# Reshaping a nanobody against UPF0102 protein E7326_03090

The target is UPF0102 protein E7326_03090 from Clostridia: MSGSDIVRVGLLGEMIALAALRRKGMKLVCRRYRGGSGEIDLVMQDGKTLVFTEVKYRPMGRVGDGLHAVMQDKRRRLRSAAAHYLAAHPGQLADVRFDCVEVTRAGIRHVKNAF

The starting nanobody, numbered sequentially along its chain: QVQLVESGGGLVQAGGSLRLSCAVSGRLSDNYAVGWFRQAPGKEREFVATILVFANYTLYADSVKGRFTISRDTAKNMVFLQMNSLKIEDTALYYCAVRQSPNYGLLRSPELASYWGQGTQVTVSS

Computed backbone of the complex, before any changes:
Amino acid sequence: MSGSDIVRVGLLGEMIALAALRRKGMKLVCRRYRGGSGEIDLVMQDGKTLVFTEVKYRPMGRVGDGLHAVMQDKRRRLRSAAAHYLAAHPGQLADVRFDCVEVTRAGIRHVKNAF
Amino acid sequence: QVQLVESGGGLVQAGGSLRLSCAVSGRLSDNYAVGWFRQAPGKEREFVATILVFANYTLYADSVKGRFTISRDTAKNMVFLQMNSLKIEDTALYYCAVRQSPNYGLLRSPELASYWGQGTQVTVSS
Repeated sequence: MSGSDIVRVGLLGEMIALAALRRKGMKLVCRRYRGGSGEIDLVMQDGKTLVFTEVKYRPMGRVGDGLHAVMQDKRRRLRSAAAHYLAAHPGQLADVRFDCVEVTRAGIRHVKNAF
Repeated sequence: QVQLVESGGGLVQAGGSLRLSCAVSGRLSDNYAVGWFRQAPGKEREFVATILVFANYTLYADSVKGRFTISRDTAKNMVFLQMNSLKIEDTALYYCAVRQSPNYGLLRSPELASYWGQGTQVTVSS
């Protein structure tokens, strides 16, 4: 499996997630923001709430059973990148939220306040 | 349960400085905000400053911007309000408050607060 195929597959999942979030009335702020010790797949605006979004692309519908430790490290990295984003974009923010969007063959699952 | 204890209030001349402290105790995660509010006689409680602790992201009321600084000591669960260039109109009972919610929201208005301290009096004389 080439690195090019892995990147292309990840981009498809993000595009699907973005389309779904836009259908819910959320607006894209930026994609693949890198800062601090991490990366944010999608930064979205949901009304007055700034939403840092992780996209999980699972085209084969597999369950990630032993991912609790991975989720804690991902949470830490996501919060680090979000803190960096907020420092670089001072302004009047009401709320901040961390969401997860899971994209599978069966559909899309959007979990608010996932982290 | 969370407890908040303010300290550092007192009497100070106009142009002077005070440092308020808020000790935050109890079970806390990094998904909360701390806010300072004040209430002058005959007025409603008003927002002064807030900090979103996971990001050290701060916001100030226009009336105190440039004069007051909110900060925290993560190791001791302490939040501070450094008040410089104090004016007579800063005279008020100052409250520390915490917002704890599933969102990582700033604490910009009193109705969002989950917990309140008892308040510490700041009196600025001419």

All structures and binding effects here are computed by a model, and experiments might show something different.

## Round 1: Y57L

With Y57L in the binder's CDR2, predicted affinity increases. The tyrosine lies against target L86 and L93 and hydrogen-bonds to the backbone of G91, whereas leucine finds no lasting partner. Binder P102 and Y104 also lose their packing against target N113 and R79, respectively. These losses do not explain the gain. The variant becomes the template, the best design so far, on which further swaps are made.

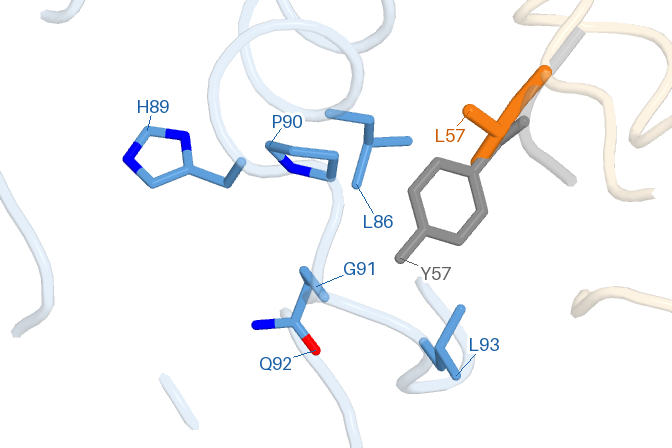
Y57L near target L86, G91 and L93, with the old side chain gray, the new one orange and target residues blue. These views use one predicted model apiece and draw its polar contacts as dashes; a bond that most other predictions lack is treated as absent in the text.

## Round 2: A55V and L106A

Pairing A55V in CDR2 with L106A in CDR3 sends computed binding sharply down. In the template, A55 rests on A83 in a target helix, and L106 grazes target L93. The variant has no reliable placement. Branched valine may crowd the helix, or alanine may remove useful nonpolar surface, but the two effects cannot be separated. Neither swap is kept.

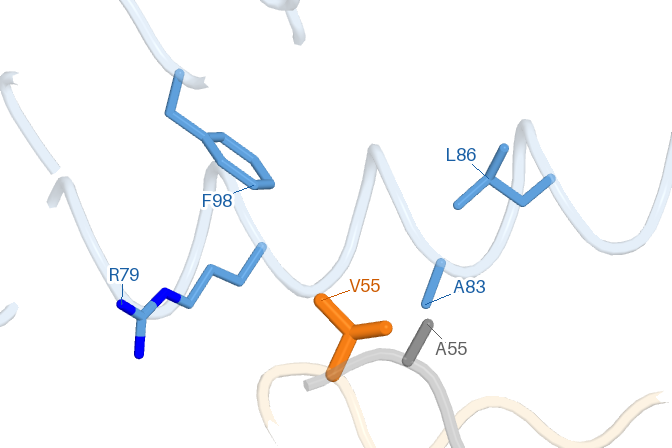
A55V beside target R79, A83, L86 and F98.

## Round 3: N31R and N103L

Predicted affinity decreases greatly with N31R in CDR1 and N103L in CDR3. Binder N31 hydrogen-bonds to target R79, while N103 lightly meets several target residues, including D95, V96 and R97. Arginine could be repelled by R79, and leucine gives up a polar amide, though no dependable complex emerges to support either idea. Both asparagines stay.

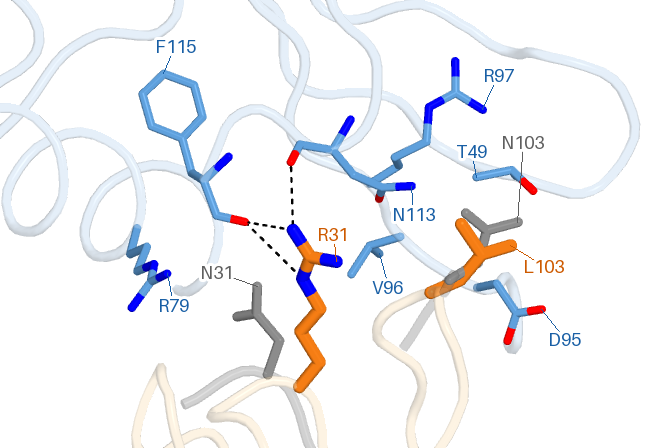
N31R and N103L with target residues including R79, D95, V96 and R97.

## Round 4: F54Y

F54Y adds one hydroxyl to CDR2, and computed binding goes down steeply. The phenylalanine nestles between the target's helix residues R79 and A82 and its strand residues V96 and F98. The tyrosine variant's position is uncertain, but this largely nonpolar pocket plausibly offers neither room nor a hydrogen-bond partner for the hydroxyl. The template keeps F54.

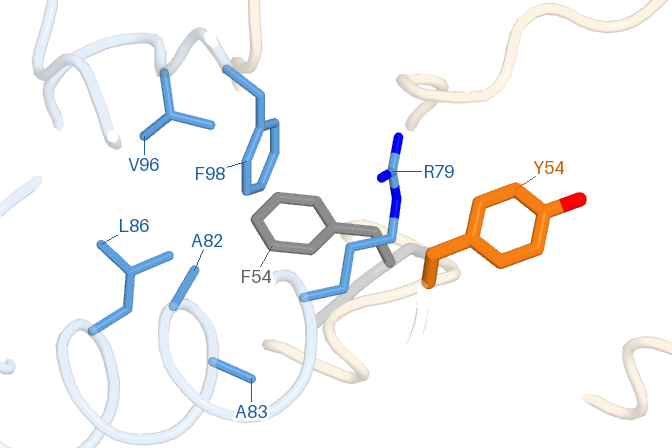
F54Y laid onto the earlier design's pose, among target R79, A82, V96 and F98.

## Round 5: R99N and P102L

Two CDR3 swaps, R99N and P102L, bring a large decrease in predicted affinity. Binder R99 forms a salt bridge with target D95, and P102 only brushes target N113. No trustworthy arrangement is found for the variant. Neutral asparagine cannot replace the charge pair, and losing proline may loosen the loop, so either could be responsible. Both are discarded.

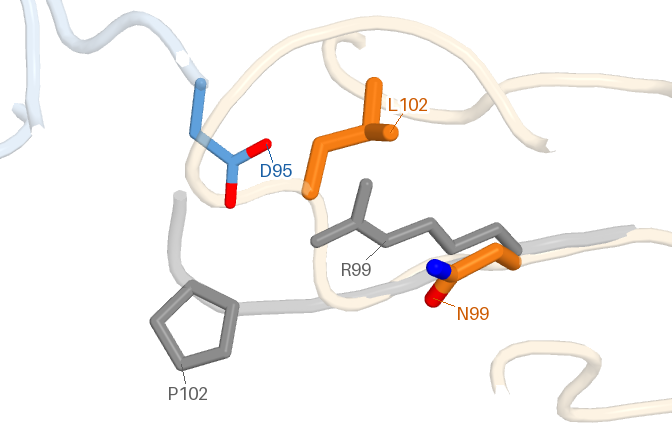
R99N and P102L laid onto the earlier design's pose, with target D95.

## Round 6: L106F

Computed binding goes up with L106F in CDR3. Where leucine scarcely reaches target L93, phenylalanine sits against it. CDR2 gains contacts too, as binder L57 meets target A87 and binder L59 meets L93. The broader ring probably fills space beside L93 and helps the neighboring loop settle. F106 enters the template.

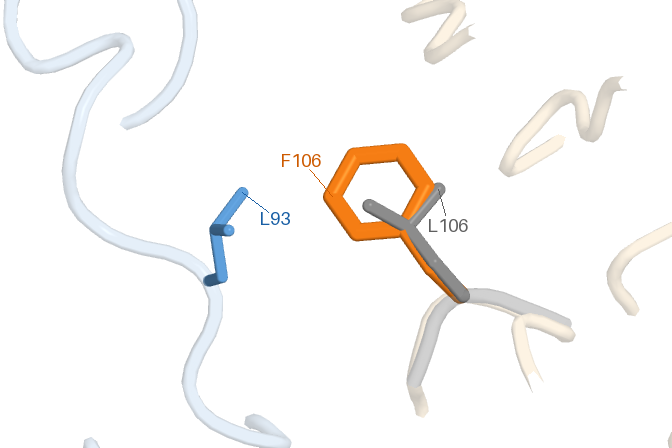
L106F next to target L93.

## Round 7: A55P

When CDR2 takes A55P, predicted affinity decreases sharply. Alanine's methyl group touches target A83, while the proline variant cannot be positioned with confidence. Proline restricts the backbone and removes its amide hydrogen, which may distort the loop right beside binder F54. Alanine is retained.

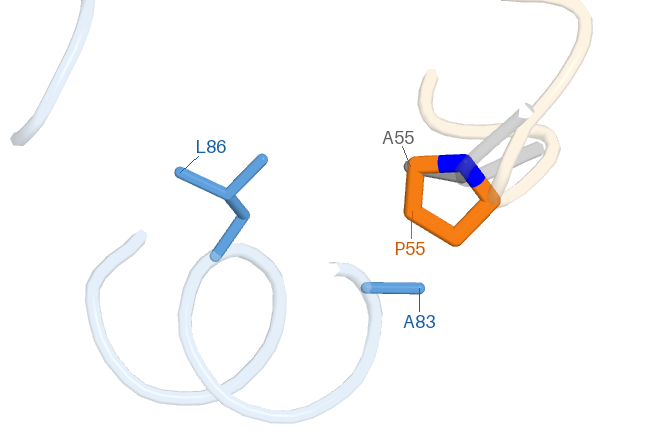
A55P laid onto the earlier design's pose, near target A83 and L86.

## Round 8: L59I and G105V

L59I in CDR2 and G105V in CDR3 take computed binding far down. In the template, L59 leans on target L93 and G105 skims target D95; the new contacts are uncertain. Both replacements branch close to the backbone, which might spoil the fit at L93 or disfavor a loop shape that glycine allows. The template is unchanged.

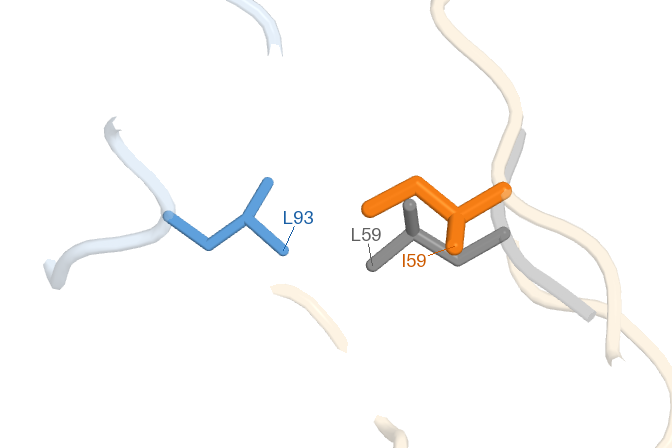
L59I beside target L93.

## Round 9: P102R

After P102R in CDR3, predicted affinity is essentially unchanged. Proline makes only glancing contact with target N113, and arginine does no more with target K112 and N113. Tolerance of so different a side chain suggests a peripheral position, and makes R99N the likelier cause of the loss in round 5. The template retains proline.

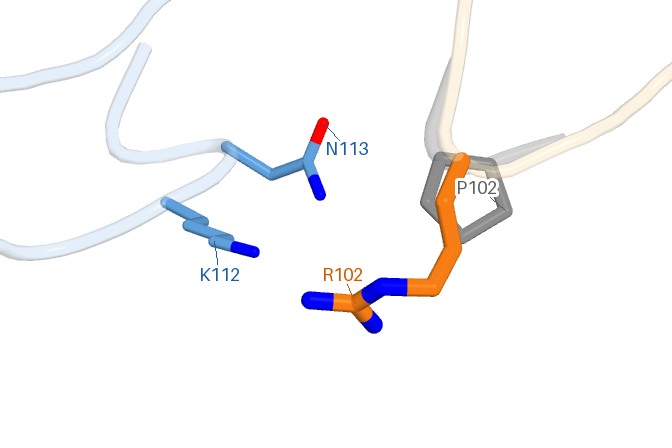
P102R near target K112 and N113.

## Round 10: L57R and F106Y

Predicted affinity increases when L57R in CDR2 accompanies F106Y in CDR3. Binder L57 contacts target L86 and A87. Arginine instead lies along target L86 and P90 and hydrogen-bonds to the backbone of P90 and Q92, combining a nonpolar stem with a polar tip. Binder Y106 preserves the ring contact with target L93. The new hydrogen bonds are a plausible source of the gain, although neither swap is tested alone. Both are carried forward.

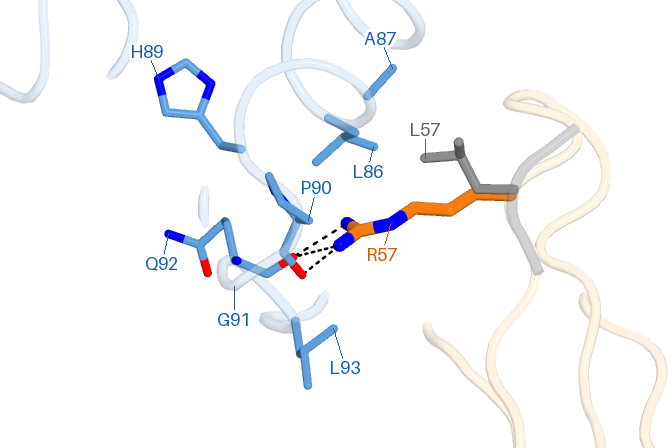
L57R with target residues including L86, A87, P90 and Q92.

## Round 11: Y32R, Y104F and P110E

Y32R in CDR1 joins Y104F and P110E in CDR3, and computed binding goes up. Binder residue 104 trades its hydrogen bond to target R79 for packing against that residue. It still rests on target V96 and F98 and keeps its main-chain hydrogen bond with V96. Binder Y32 has no stable contact, whereas R32 brings a positive charge near target R79, normally a liability. Neither P110 nor E110 engages the target steadily.

Elsewhere, binder F54 gains contact with target A83, and binder N103 with target D95. Binder R57 gains a hydrogen bond to the target backbone at L86, losing the one at Q92 and its packing against P90. The salt bridge from binder D30 to target R79 also disappears. Better packing may outweigh the electrostatic costs, but no single swap can be credited. All three join the template.

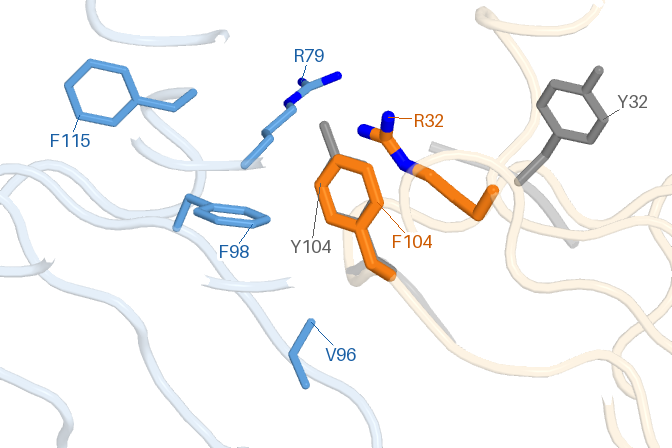
Y104F and Y32R with target R79, V96, F98 and F115.

## Round 12: F54I and R108H

A steep decrease in predicted affinity follows F54I in CDR2 with R108H in CDR3. The template's F54 touches target R79, A82, A83, L86, V96 and F98, while R108 merely grazes target L93. The variant yields no reliable complex. Isoleucine probably cannot fill the pocket as a flat ring does, though the histidine may contribute. Both swaps are dropped.

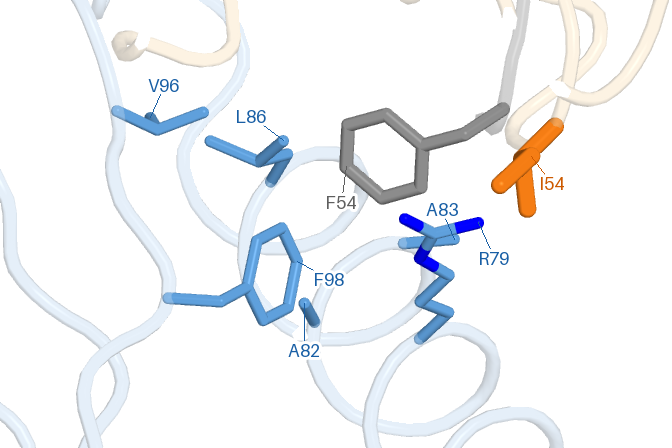
F54I among target R79, A82, A83, L86, V96 and F98.

## Round 13: P102E and R108I

With P102E and R108I in CDR3, computed binding goes down heavily. Glutamate brushes target N113 much as proline does, I108 loses arginine's faint contact with target L93, and binder R57 regains its hydrogen bond to the backbone of target Q92. Such small changes do not account for the loss; the shift toward negative charge or an altered loop might. The template stands.

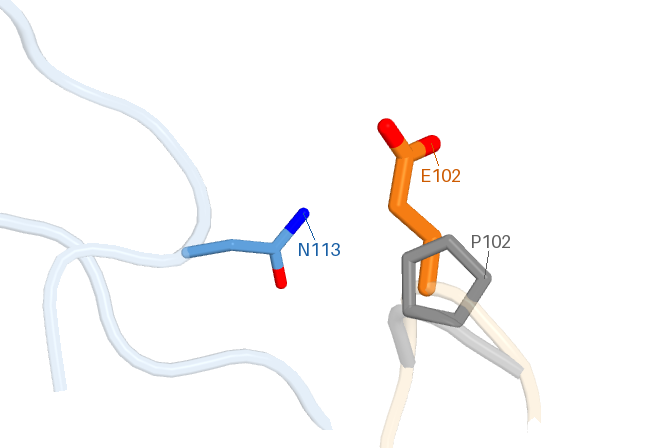
P102E beside target N113.

## Round 14: R99G and G105L

Predicted affinity decreases greatly on combining R99G and G105L in CDR3. Glycine at 99 abolishes the salt bridge to target D95, while L105 presses against that aspartate, which G105 hardly touches. Binder L59 and N103 lose their packing on target L93 and D95, respectively, and binder R32 no longer sits close to target R79. A nonpolar contact is probably a poor substitute for a countercharge at D95. Neither swap is adopted.

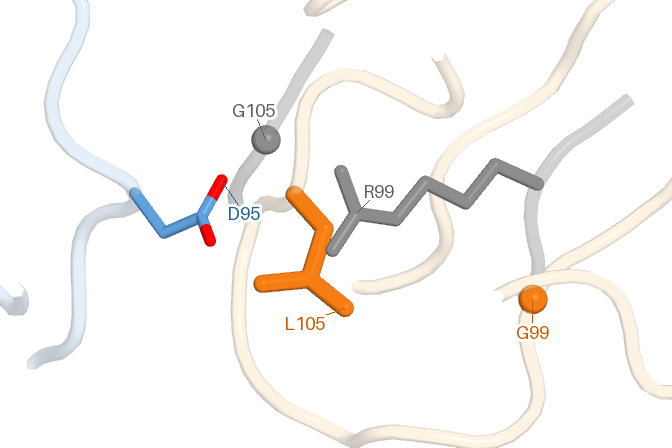
R99G and G105L around target D95.

## Round 15: R99Q and Y106L

The CDR3 pair R99Q and Y106L drives computed binding far down. The template's R99 pairs with target D95 and its Y106 lies on target L93, but the variant's contacts cannot be assigned reliably. Glutamine lacks the charge, and leucine is the residue that phenylalanine outperforms in round 6, so both may hurt. R99 and Y106 remain.

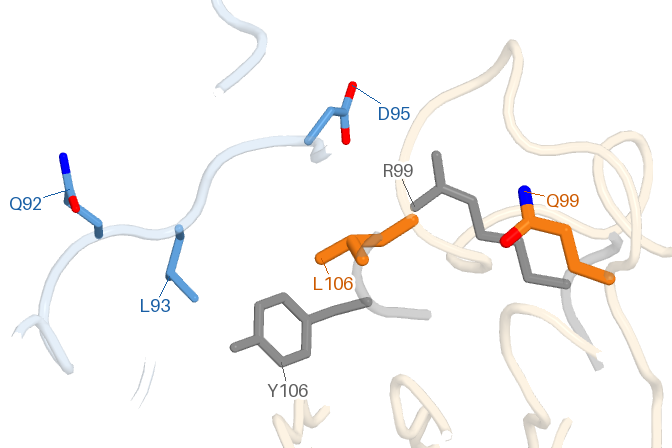
R99Q and Y106L with target Q92, L93 and D95.

## Round 16: F54H and G105D

For F54H in CDR2 with G105D in CDR3, the decrease in predicted affinity is large. Binder F54 fills the pocket between the target's helix and strand, and G105 lies at the edge of target D95. With no convincing placement for the variant, the reasons are tentative: histidine may be too polar for the pocket, and aspartate may repel D95. Both are set aside.

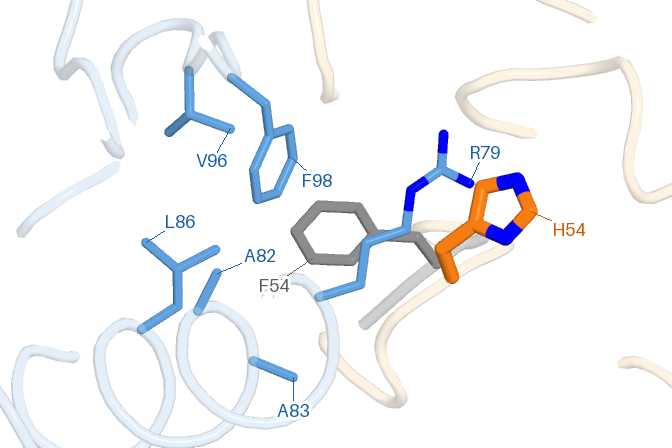
F54H laid onto the earlier design's pose, among target R79, A82, L86, V96 and F98.

## The resulting design

The best design is the template from round 11: QVQLVESGGGLVQAGGSLRLSCAVSGRLSDNRAVGWFRQAPGKEREFVATILVFANRTLYADSVKGRFTISRDTAKNMVFLQMNSLKIEDTALYYCAVRQSPNFGYLRSEELASYWGQGTQVTVSS

It differs from the start by Y32R, Y57R, Y104F, L106Y and P110E. Its predicted affinity is far higher, and its interface is modelled with confidence.

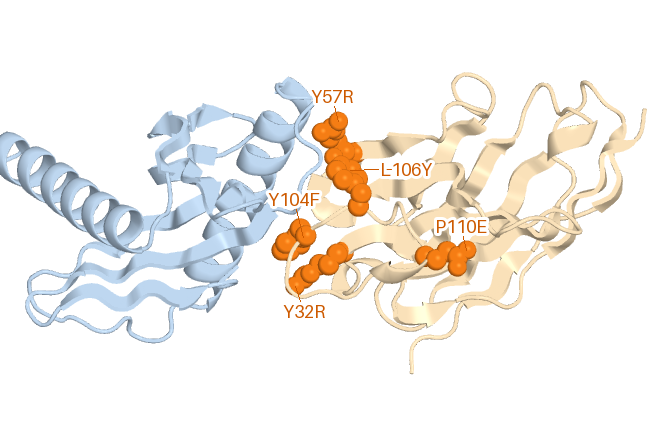
The whole final complex, with the target pale blue, the binder pale orange and side chains that differ from the start as orange spheres.

## What this target wants from a binder

The predictions favor aromatic rings on the target's nonpolar surfaces. Binder F54 fits between the helix and strand, and F104 shares target R79, V96 and F98 with it while bonding to the V96 backbone. At binder position 106, phenylalanine or tyrosine covers target L93 alongside binder L59. Around this core, the favored polar groups are binder R99, paired with target D95, and binder R57, which reaches the target backbone. Binder R32 and E110 belong to the best design, but their own value is unresolved.

The predictions argue against replacing binder F54, even with tyrosine, and against proline at 55. Every variant that removes the charge at binder position 99 or 108, or enlarges A55 or G105, also fares much worse, although most of that evidence comes from paired swaps. The favored binder keeps small residues at 55 and 105, a positive charge facing target D95, and phenylalanine at the center of the pocket.